Scientist: The target is a zinc ribbon domain-containing protein from Dubosiella newyorkensis: MDALLESKEIRYCECCGMLLEYSIMSKTNEGEIDSRYCQWCFDNGSFVYQDFEQMLSFLISNMPREGMDEEESRKYYSDYLRNLPYWRNK

The starting binder is a nanobody: EVQLVESGGGLVQPGGSLRLSCAASGYISSTYSMGWYRQAPGKGREFVAAILGSTATRYADSVKGRFTISRDNSKNTVYLQMNSLRAEDTAVYYCAARNFFSLDDTYWGQGTQVTVSS

Co-folded model of the target and the binder:
């Protein structure tokens, strides 16, 4: 069992699935650390992406999967995001 | 298998500028963010700036408006332009390439010293 999985301060971003550490966690409007999201997904009290398609397009454009064309990457990231807490019911 | 080499550190007066460079040896997947962290003596490592792809940038509040991160993919290099330097910016600055999906998959440079002193 990986000991890092037991740390309450190391979580995954509920929006994009990135493993978090304290330094990349988002902040609330009051400037407090919000451990649910990374700073790329939630910034200054607001979600950065307006909808699922915008988030999906961001991942496809900035993180193309090696060996995949755009359609393959879109399917991969679509399935990936739909299993995350933020996108499950949206 | 990837090495990051920082350069451009040094001694500078308050209000001065420095430009740090981080050259990567080898291929770094697009799933990695590139960024800068710093550590002053007796303190923990502190996030400074990061860039993902060509346009997605983030900055620590303490450096926003003074520091600019940029990337030159043709040279496999990331830069940190530091302006209006203050004594509290004194630290060892580390370049990092961090996998977006796995914290265990991080490459660190050896660090470059930045000293802001009269």

Where on the target is the site?

Colleague: It combines helix residues, including Phe58, Leu59, Asn62, Tyr77 and Tyr80, with loops carrying Cys16 to Leu19, Glu21, Trp40 and Met63 to Glu66. Numbering is sequential along each chain, not an antibody scheme. All structures and outcomes here are computed predictions, untested by experiment.

Scientist: The first round pairs Leu52Ala with Ser54Arg in the binder's CDR2. What happens?

Colleague: Predicted affinity is lower. Neither this variant nor the starting design can be placed reliably on the target, so contacts offer no explanation.

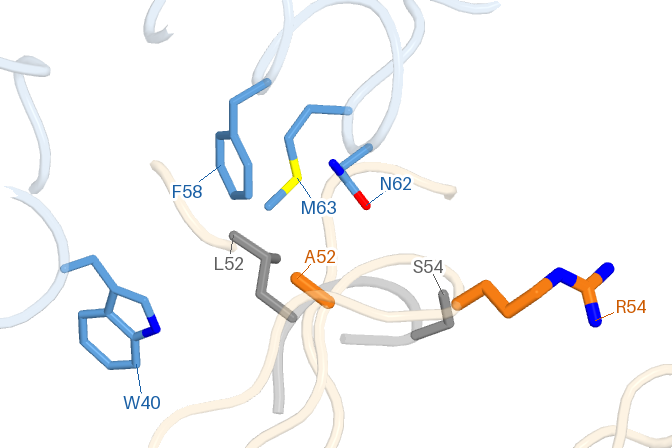
Leu52Ala and Ser54Arg near target Trp40, Phe58, Asn62 and Met63, with old side chains gray, new ones orange and target residues blue. Dashes in these pictures mark polar contacts in a single prediction; the text follows the consensus of the predictions, so the two can differ.

Scientist: And Leu52Ala alone?

Colleague: It is also disfavored by the calculation. There is still no dependable pose, though shortening leucine to alanine may remove useful hydrophobic surface.

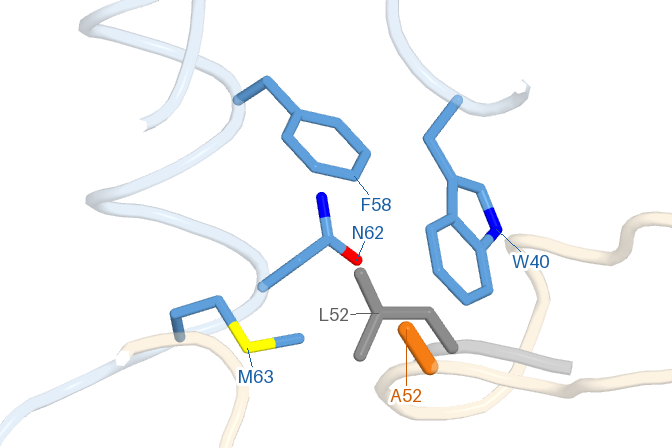
Leu52Ala with target Trp40, Phe58, Asn62 and Met63.

Scientist: And Ser54Arg alone?

Colleague: That is predicted to strengthen binding, and it becomes the baseline, the design that further mutations build on. The binder now has a defined pose, with Arg54 lying against target Asn62 and Pro64 and sharing a backbone hydrogen bond with Asn62. Serine has the same backbone, so the benefit may come from arginine's longer side chain.

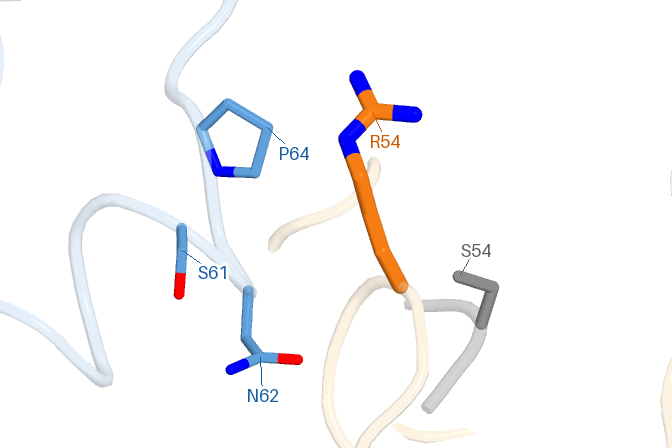
Ser54Arg with target Ser61, Asn62 and Pro64.

Scientist: What about Thr55Gln, next door?

Colleague: The modelled interface deteriorates. Thr55 only grazes target Asn62, yet with glutamine the pose becomes uncertain. Perhaps a longer side chain fits poorly there.

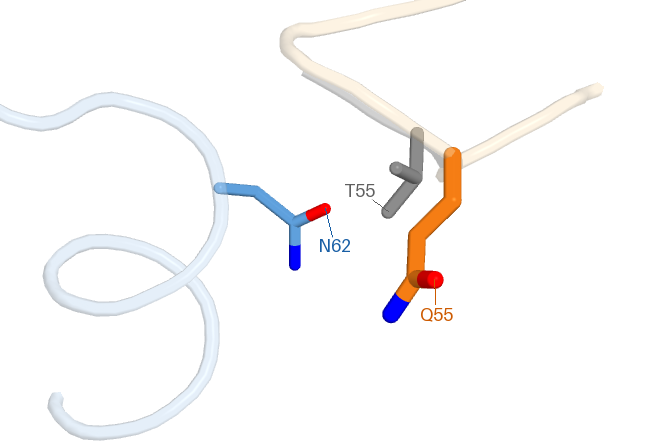
Thr55Gln beside target Asn62.

Scientist: How do Arg54Glu and Tyr59Trp fare together in CDR2?

Colleague: The variant is expected to be a weaker binder, and has no reliable placement. In the baseline, Arg54 rests on target Asn62 and Pro64, while Tyr59 brushes target Trp40. Reversing the charge and enlarging the ring could each be responsible.

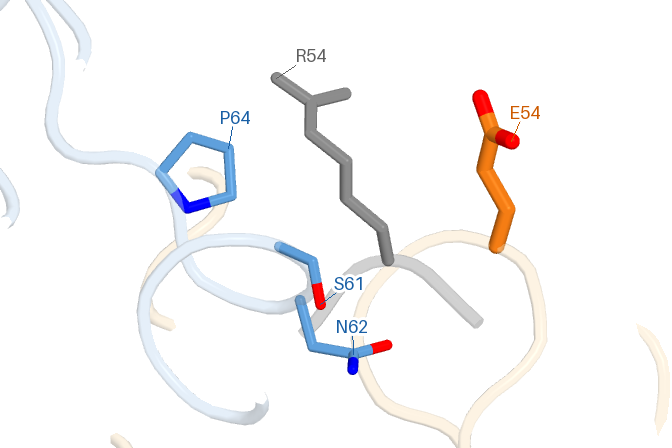
Arg54Glu with target Ser61, Asn62 and Pro64.

Scientist: Leu52Gln with Arg98Lys, in CDR3?

Colleague: Predicted affinity is far lower, and the pose is unresolved. Leu52 lightly touches target Asn62 and Met63, and Arg98 forms a salt bridge with target Glu21. Glutamine adds polarity, while lysine keeps the charge but alters its reach. Their effects cannot be separated.

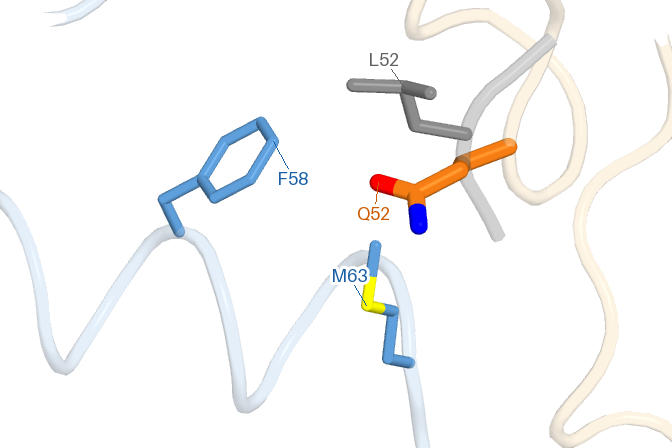
Leu52Gln near target Phe58 and Met63.

Scientist: What does Tyr27Trp do in CDR1?

Colleague: It is predicted to weaken binding. Tyr27 just reaches target Glu66, and with tryptophan the binder has no settled position. The bulkier ring or the missing hydroxyl might matter beside that carboxylate.

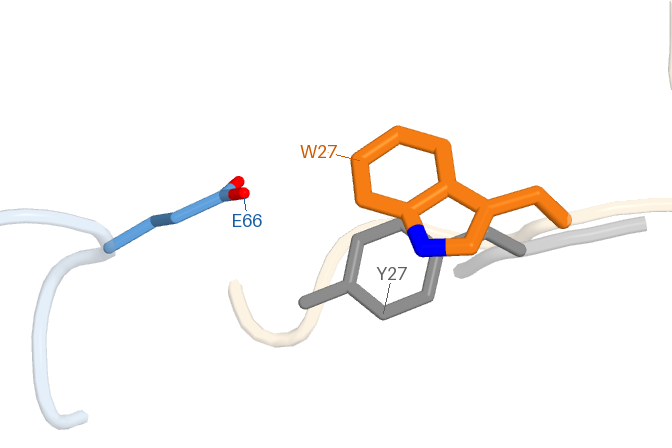
Tyr27Trp beside target Glu66.

Scientist: And Ser30Trp, also in CDR1, with Tyr59Trp?

Colleague: Predicted affinity is about the same, so the baseline stays. Ser30 touches target Pro64 and hydrogen bonds to its backbone, whereas Trp30 gives up the bond and covers both Met63 and Pro64. Binder residue 59 moves its faint contact from target Trp40 to Gln39, and Leu52 gains packing against target Met18. The gains and losses may cancel.

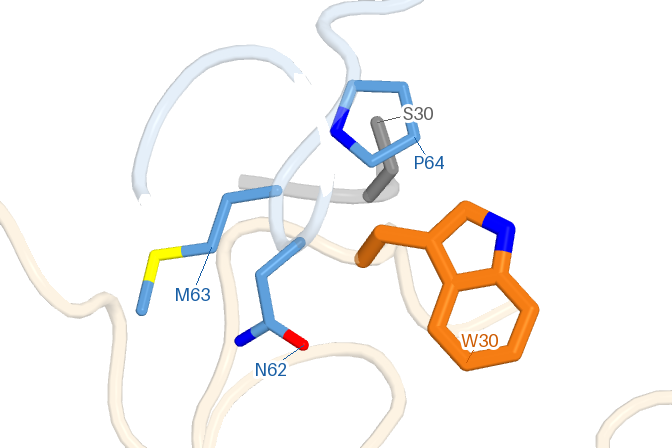
Ser30Trp with target Asn62, Met63 and Pro64.

Scientist: What about Leu52Gln with Phe101His, in CDR3?

Colleague: The pair is strongly disfavored by the calculation, leaving no trustworthy pose. Phe101 nestles among target Leu59, Met63, Tyr77 and Tyr80, a hydrophobic patch that probably suits polar histidine less well. Leu52, near target Met63, also turns polar, so either could contribute.

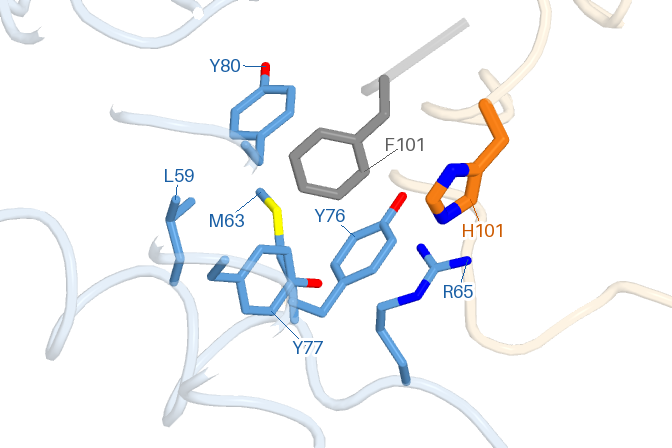
Phe101His with target residues including Leu59, Met63, Tyr77 and Tyr80.

Scientist: Thr55Ser in CDR2 with Thr106Asp in CDR3?

Colleague: The modelled interface improves, and both mutations join the baseline. Where Thr55 only grazes target Asn62, Ser55 hydrogen bonds to it through its own backbone, although the binder's framework Tyr37 loses a hydrogen bond to target Glu21. Residue 106 has no consistent target contact in either form. Serine's smaller size may let CDR2 settle closer, but neither mutation is isolated.

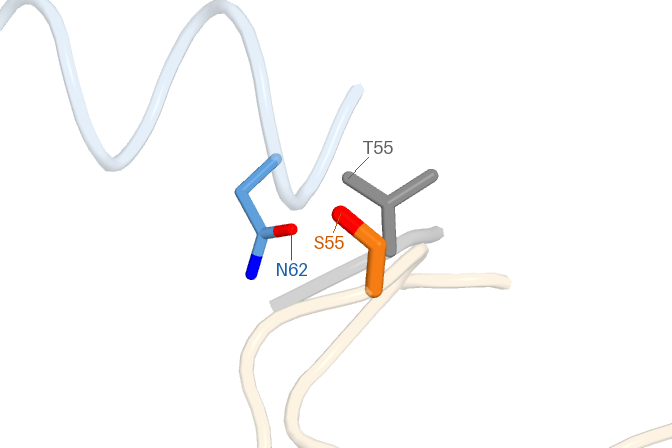
Thr55Ser beside target Asn62.

Scientist: How does the round with Tyr59Phe and Arg98Trp go?

Colleague: Predicted affinity is lower. Residue 98 trades its salt bridge with target Glu21 for packing against Tyr12, Met18 and Leu19, and Phe59 picks up a marginal contact with target Trp40. The pose shifts, bringing binder Phe47, Leu52 and Ala56 against target Met18, Met63 and Asn62, respectively. However, Tyr27 loses its hydrogen bond and packing with target Glu66, and Ser30 its bond to target Pro64. The losses may outweigh the new packing.

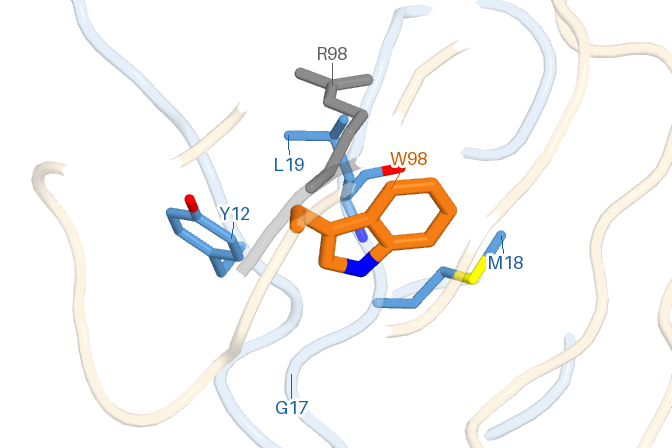
Arg98Trp with target Tyr12, Gly17, Met18 and Leu19.

Scientist: And Phe100Tyr in CDR3?

Colleague: This variant is expected to be a weaker binder. Phe100 sits against target Cys16, Met18 and Met63, while tyrosine keeps only the methionines. In this setting the added hydroxyl gains no hydrogen bond to the target, and burying an unpaired polar group is usually costly.

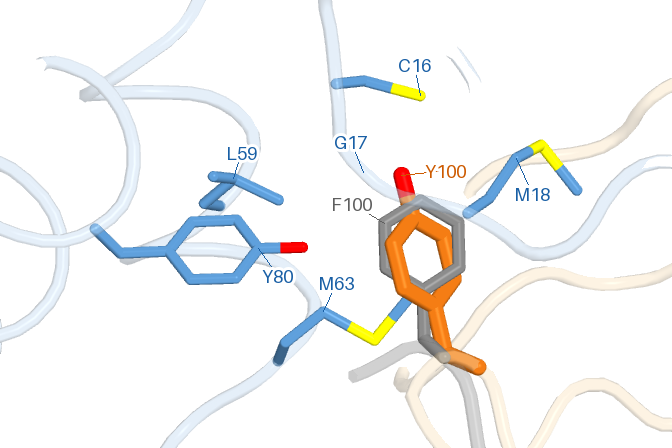
Phe100Tyr with target residues including Cys16, Met18 and Met63.

Scientist: Back in CDR2, what about Gly53Phe with Arg54Asn?

Colleague: The modelled interface deteriorates sharply, with no clear placement left. Gly53 skims target Asn62 and Met63, where a ring may not fit. Replacing Arg54 may also disturb its hydrogen bonds to target Ser61 and Asn62 and its packing against Pro64.

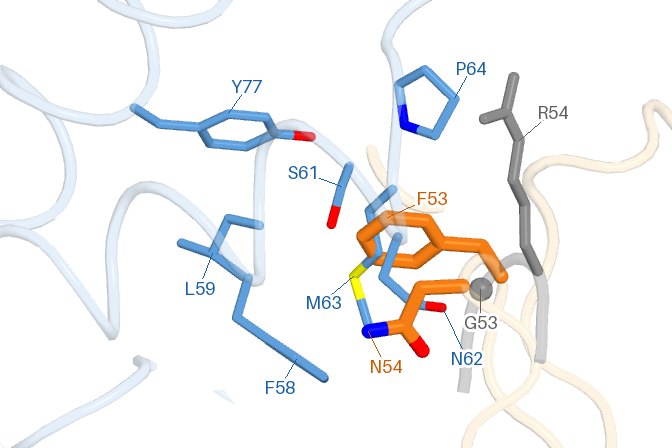
Gly53Phe and Arg54Asn with target residues including Ser61, Asn62, Met63 and Pro64.

Scientist: Asn99Asp, in CDR3?

Colleague: It is predicted to weaken binding greatly, and the pose becomes unreliable. Asn99 has no steady partner on the target, so the contacts do not explain this.

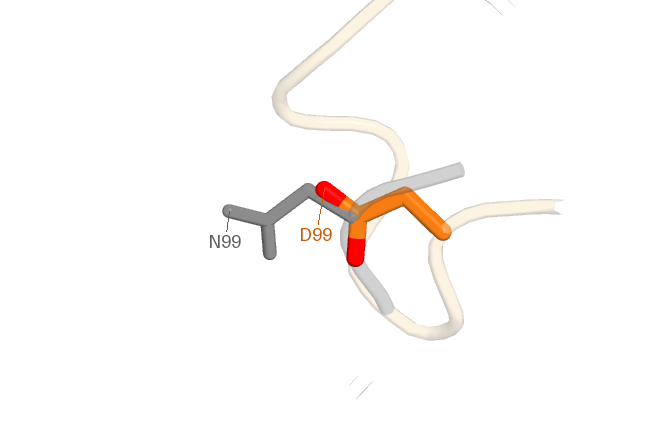
Asn99Asp, with no target residue near enough to draw.

Scientist: What does Phe101His do by itself?

Colleague: Predicted affinity is lower. Phenylalanine's packing against target Leu59, Met63, Tyr77 and Tyr80 gives way to an uncertain pose. With the mutation isolated, there is firmer reason to infer that this patch prefers a nonpolar ring.

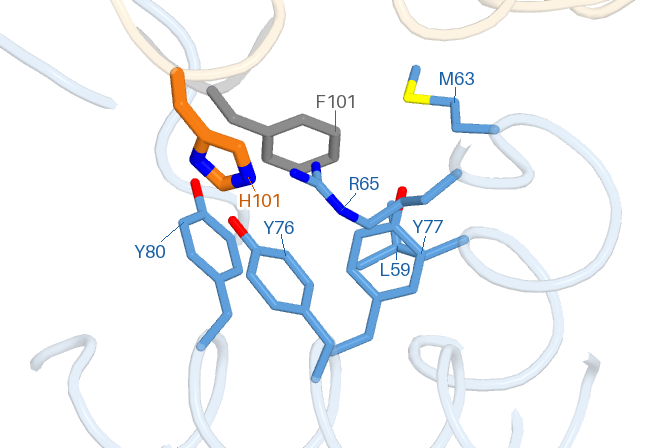
Phe101His amid target Leu59, Met63, Arg65, Tyr76, Tyr77 and Tyr80.

Scientist: And Leu52Trp?

Colleague: The calculation heavily disfavors it. Leu52 now leans on target Trp40 and bonds through its backbone to target Asn62, but the tryptophan variant cannot be placed with confidence. Since alanine also does poorly, the position seems to suit a medium-sized hydrophobic side chain.

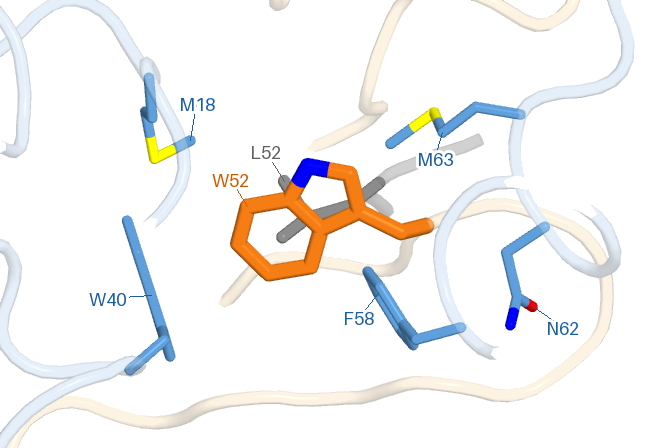
Leu52Trp with target Met18, Trp40, Phe58, Asn62 and Met63.

Scientist: Thr31Trp in CDR1 with Phe101Met?

Colleague: That design is expected to be a much weaker binder, and its pose is undefined. Thr31 lies at the fringe of target Met63, Pro64, Arg65 and Tyr77, where tryptophan could cause crowding. Methionine stays hydrophobic but lacks the flat ring that Phe101 offers the target's tyrosines. Either could account for the result.

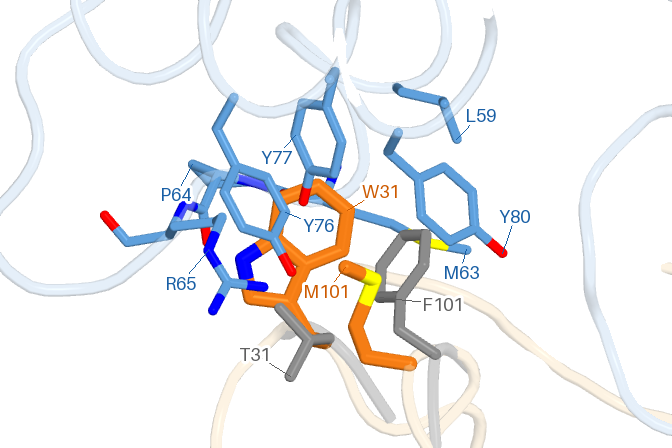
Thr31Trp and Phe101Met with target residues including Met63, Pro64, Tyr77 and Tyr80.

Scientist: What about Arg98Trp and Phe100Tyr together?

Colleague: Predicted affinity is far higher, and the pair enters the baseline. Trp98 loses the salt bridge to target Glu21 and makes no lasting target contact. Tyr100 keeps phenylalanine's packing against target Cys16, Met18 and Met63 and adds Leu59. It also hydrogen bonds to the backbone of Cys16, and its own backbone pairs with that of target Leu19. Elsewhere, binder Thr31 meets target Met63, binder Arg58 meets target Phe58, and Tyr37 regains its bond to Glu21, while Leu52 leaves Trp40.

Phe100Tyr alone is disfavored on the same baseline, so its value depends on residue 98. Trp98 may reshape CDR3 so that the hydroxyl finds a partner.

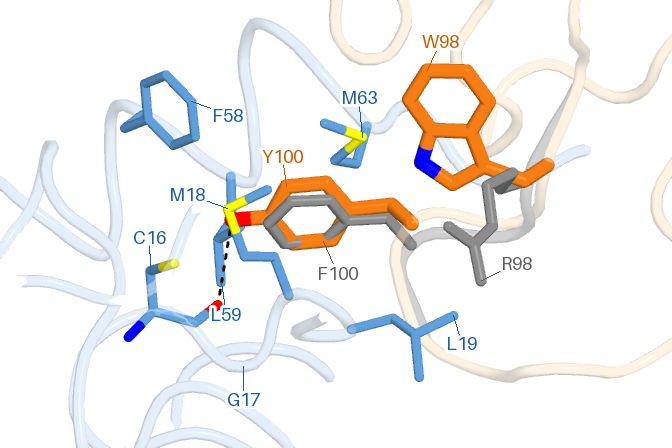
Arg98Trp and Phe100Tyr with target residues including Cys16, Met18, Leu19, Leu59 and Met63.

Scientist: And Tyr59Phe with Asn99Asp?

Colleague: Predicted affinity is essentially unchanged, so neither is kept. Tyr59 brushes target Gln39 and Trp40, whereas Phe59 hydrogen bonds to Trp40 through its backbone. Residue 99 loses a faint contact with target Leu19. Aspartate's earlier penalty apparently depends on context, though the contacts do not show why.

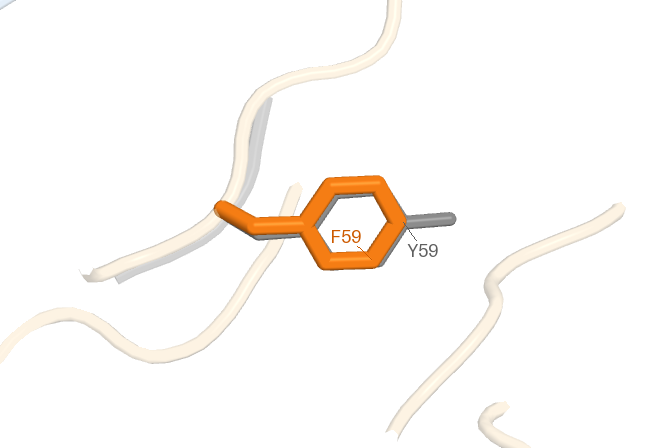
Tyr59Phe, with no target residue near enough to draw.

Scientist: Which design comes out best overall?

Colleague: The one carrying Ser54Arg, Thr55Ser, Arg98Trp, Phe100Tyr and Thr106Asp. It is expected to be a far stronger binder than the start, with moderate confidence in the modelled interface. Its sequence is: EVQLVESGGGLVQPGGSLRLSCAASGYISSTYSMGWYRQAPGKGREFVAAILGRSATRYADSVKGRFTISRDNSKNTVYLQMNSLRAEDTAVYYCAAWNYFSLDDDYWGQGTQVTVSS

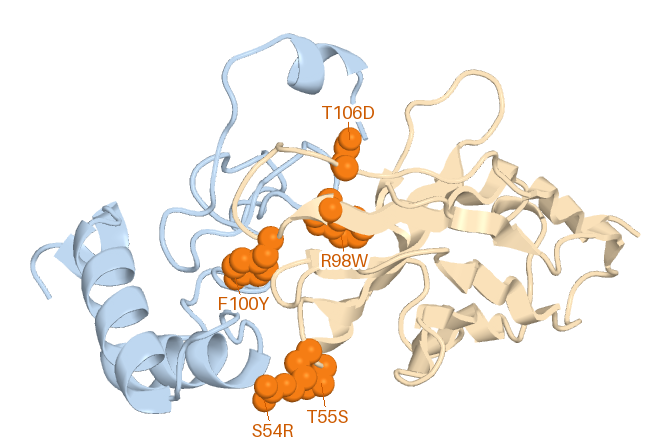
The whole final complex, with the target pale blue, the binder pale orange and side chains that differ from the start as orange spheres.

Scientist: So what does this target want from a binder?

Colleague: The predictions favor two CDR3 rings on the hydrophobic surface around target Met63. Phe101 faces target Tyr77 and Tyr80, while Tyr100 combines packing with hydrogen bonds to the target's backbone, provided Trp98 accompanies it.

In CDR2 they favor a medium-sized hydrophobic Leu52, a long Arg54 and probably small residues at 53 and 55, with the backbone of residues 54 to 56 bonding to target Asn62. In CDR1, the hydroxyl-bearing Tyr27 and Ser30 bond to target Glu66 and Pro64. Further support comes from binder Tyr37 at target Glu21, binder Phe47 and Arg58 at target Trp40, and binder Leu103 at target Ile10 and Leu19, although those positions are never varied.

The calculations argue against shrinking or enlarging Leu52, and against histidine at 101, glutamine at 55 or tryptophan at 27. Bulk at 31 or 53 is suspect, though seen only in paired mutations, and aspartate at 99 is risky. Mutations at 98 to 100 are best judged in combination, because one that lowers predicted affinity alone can raise it with the right neighbor.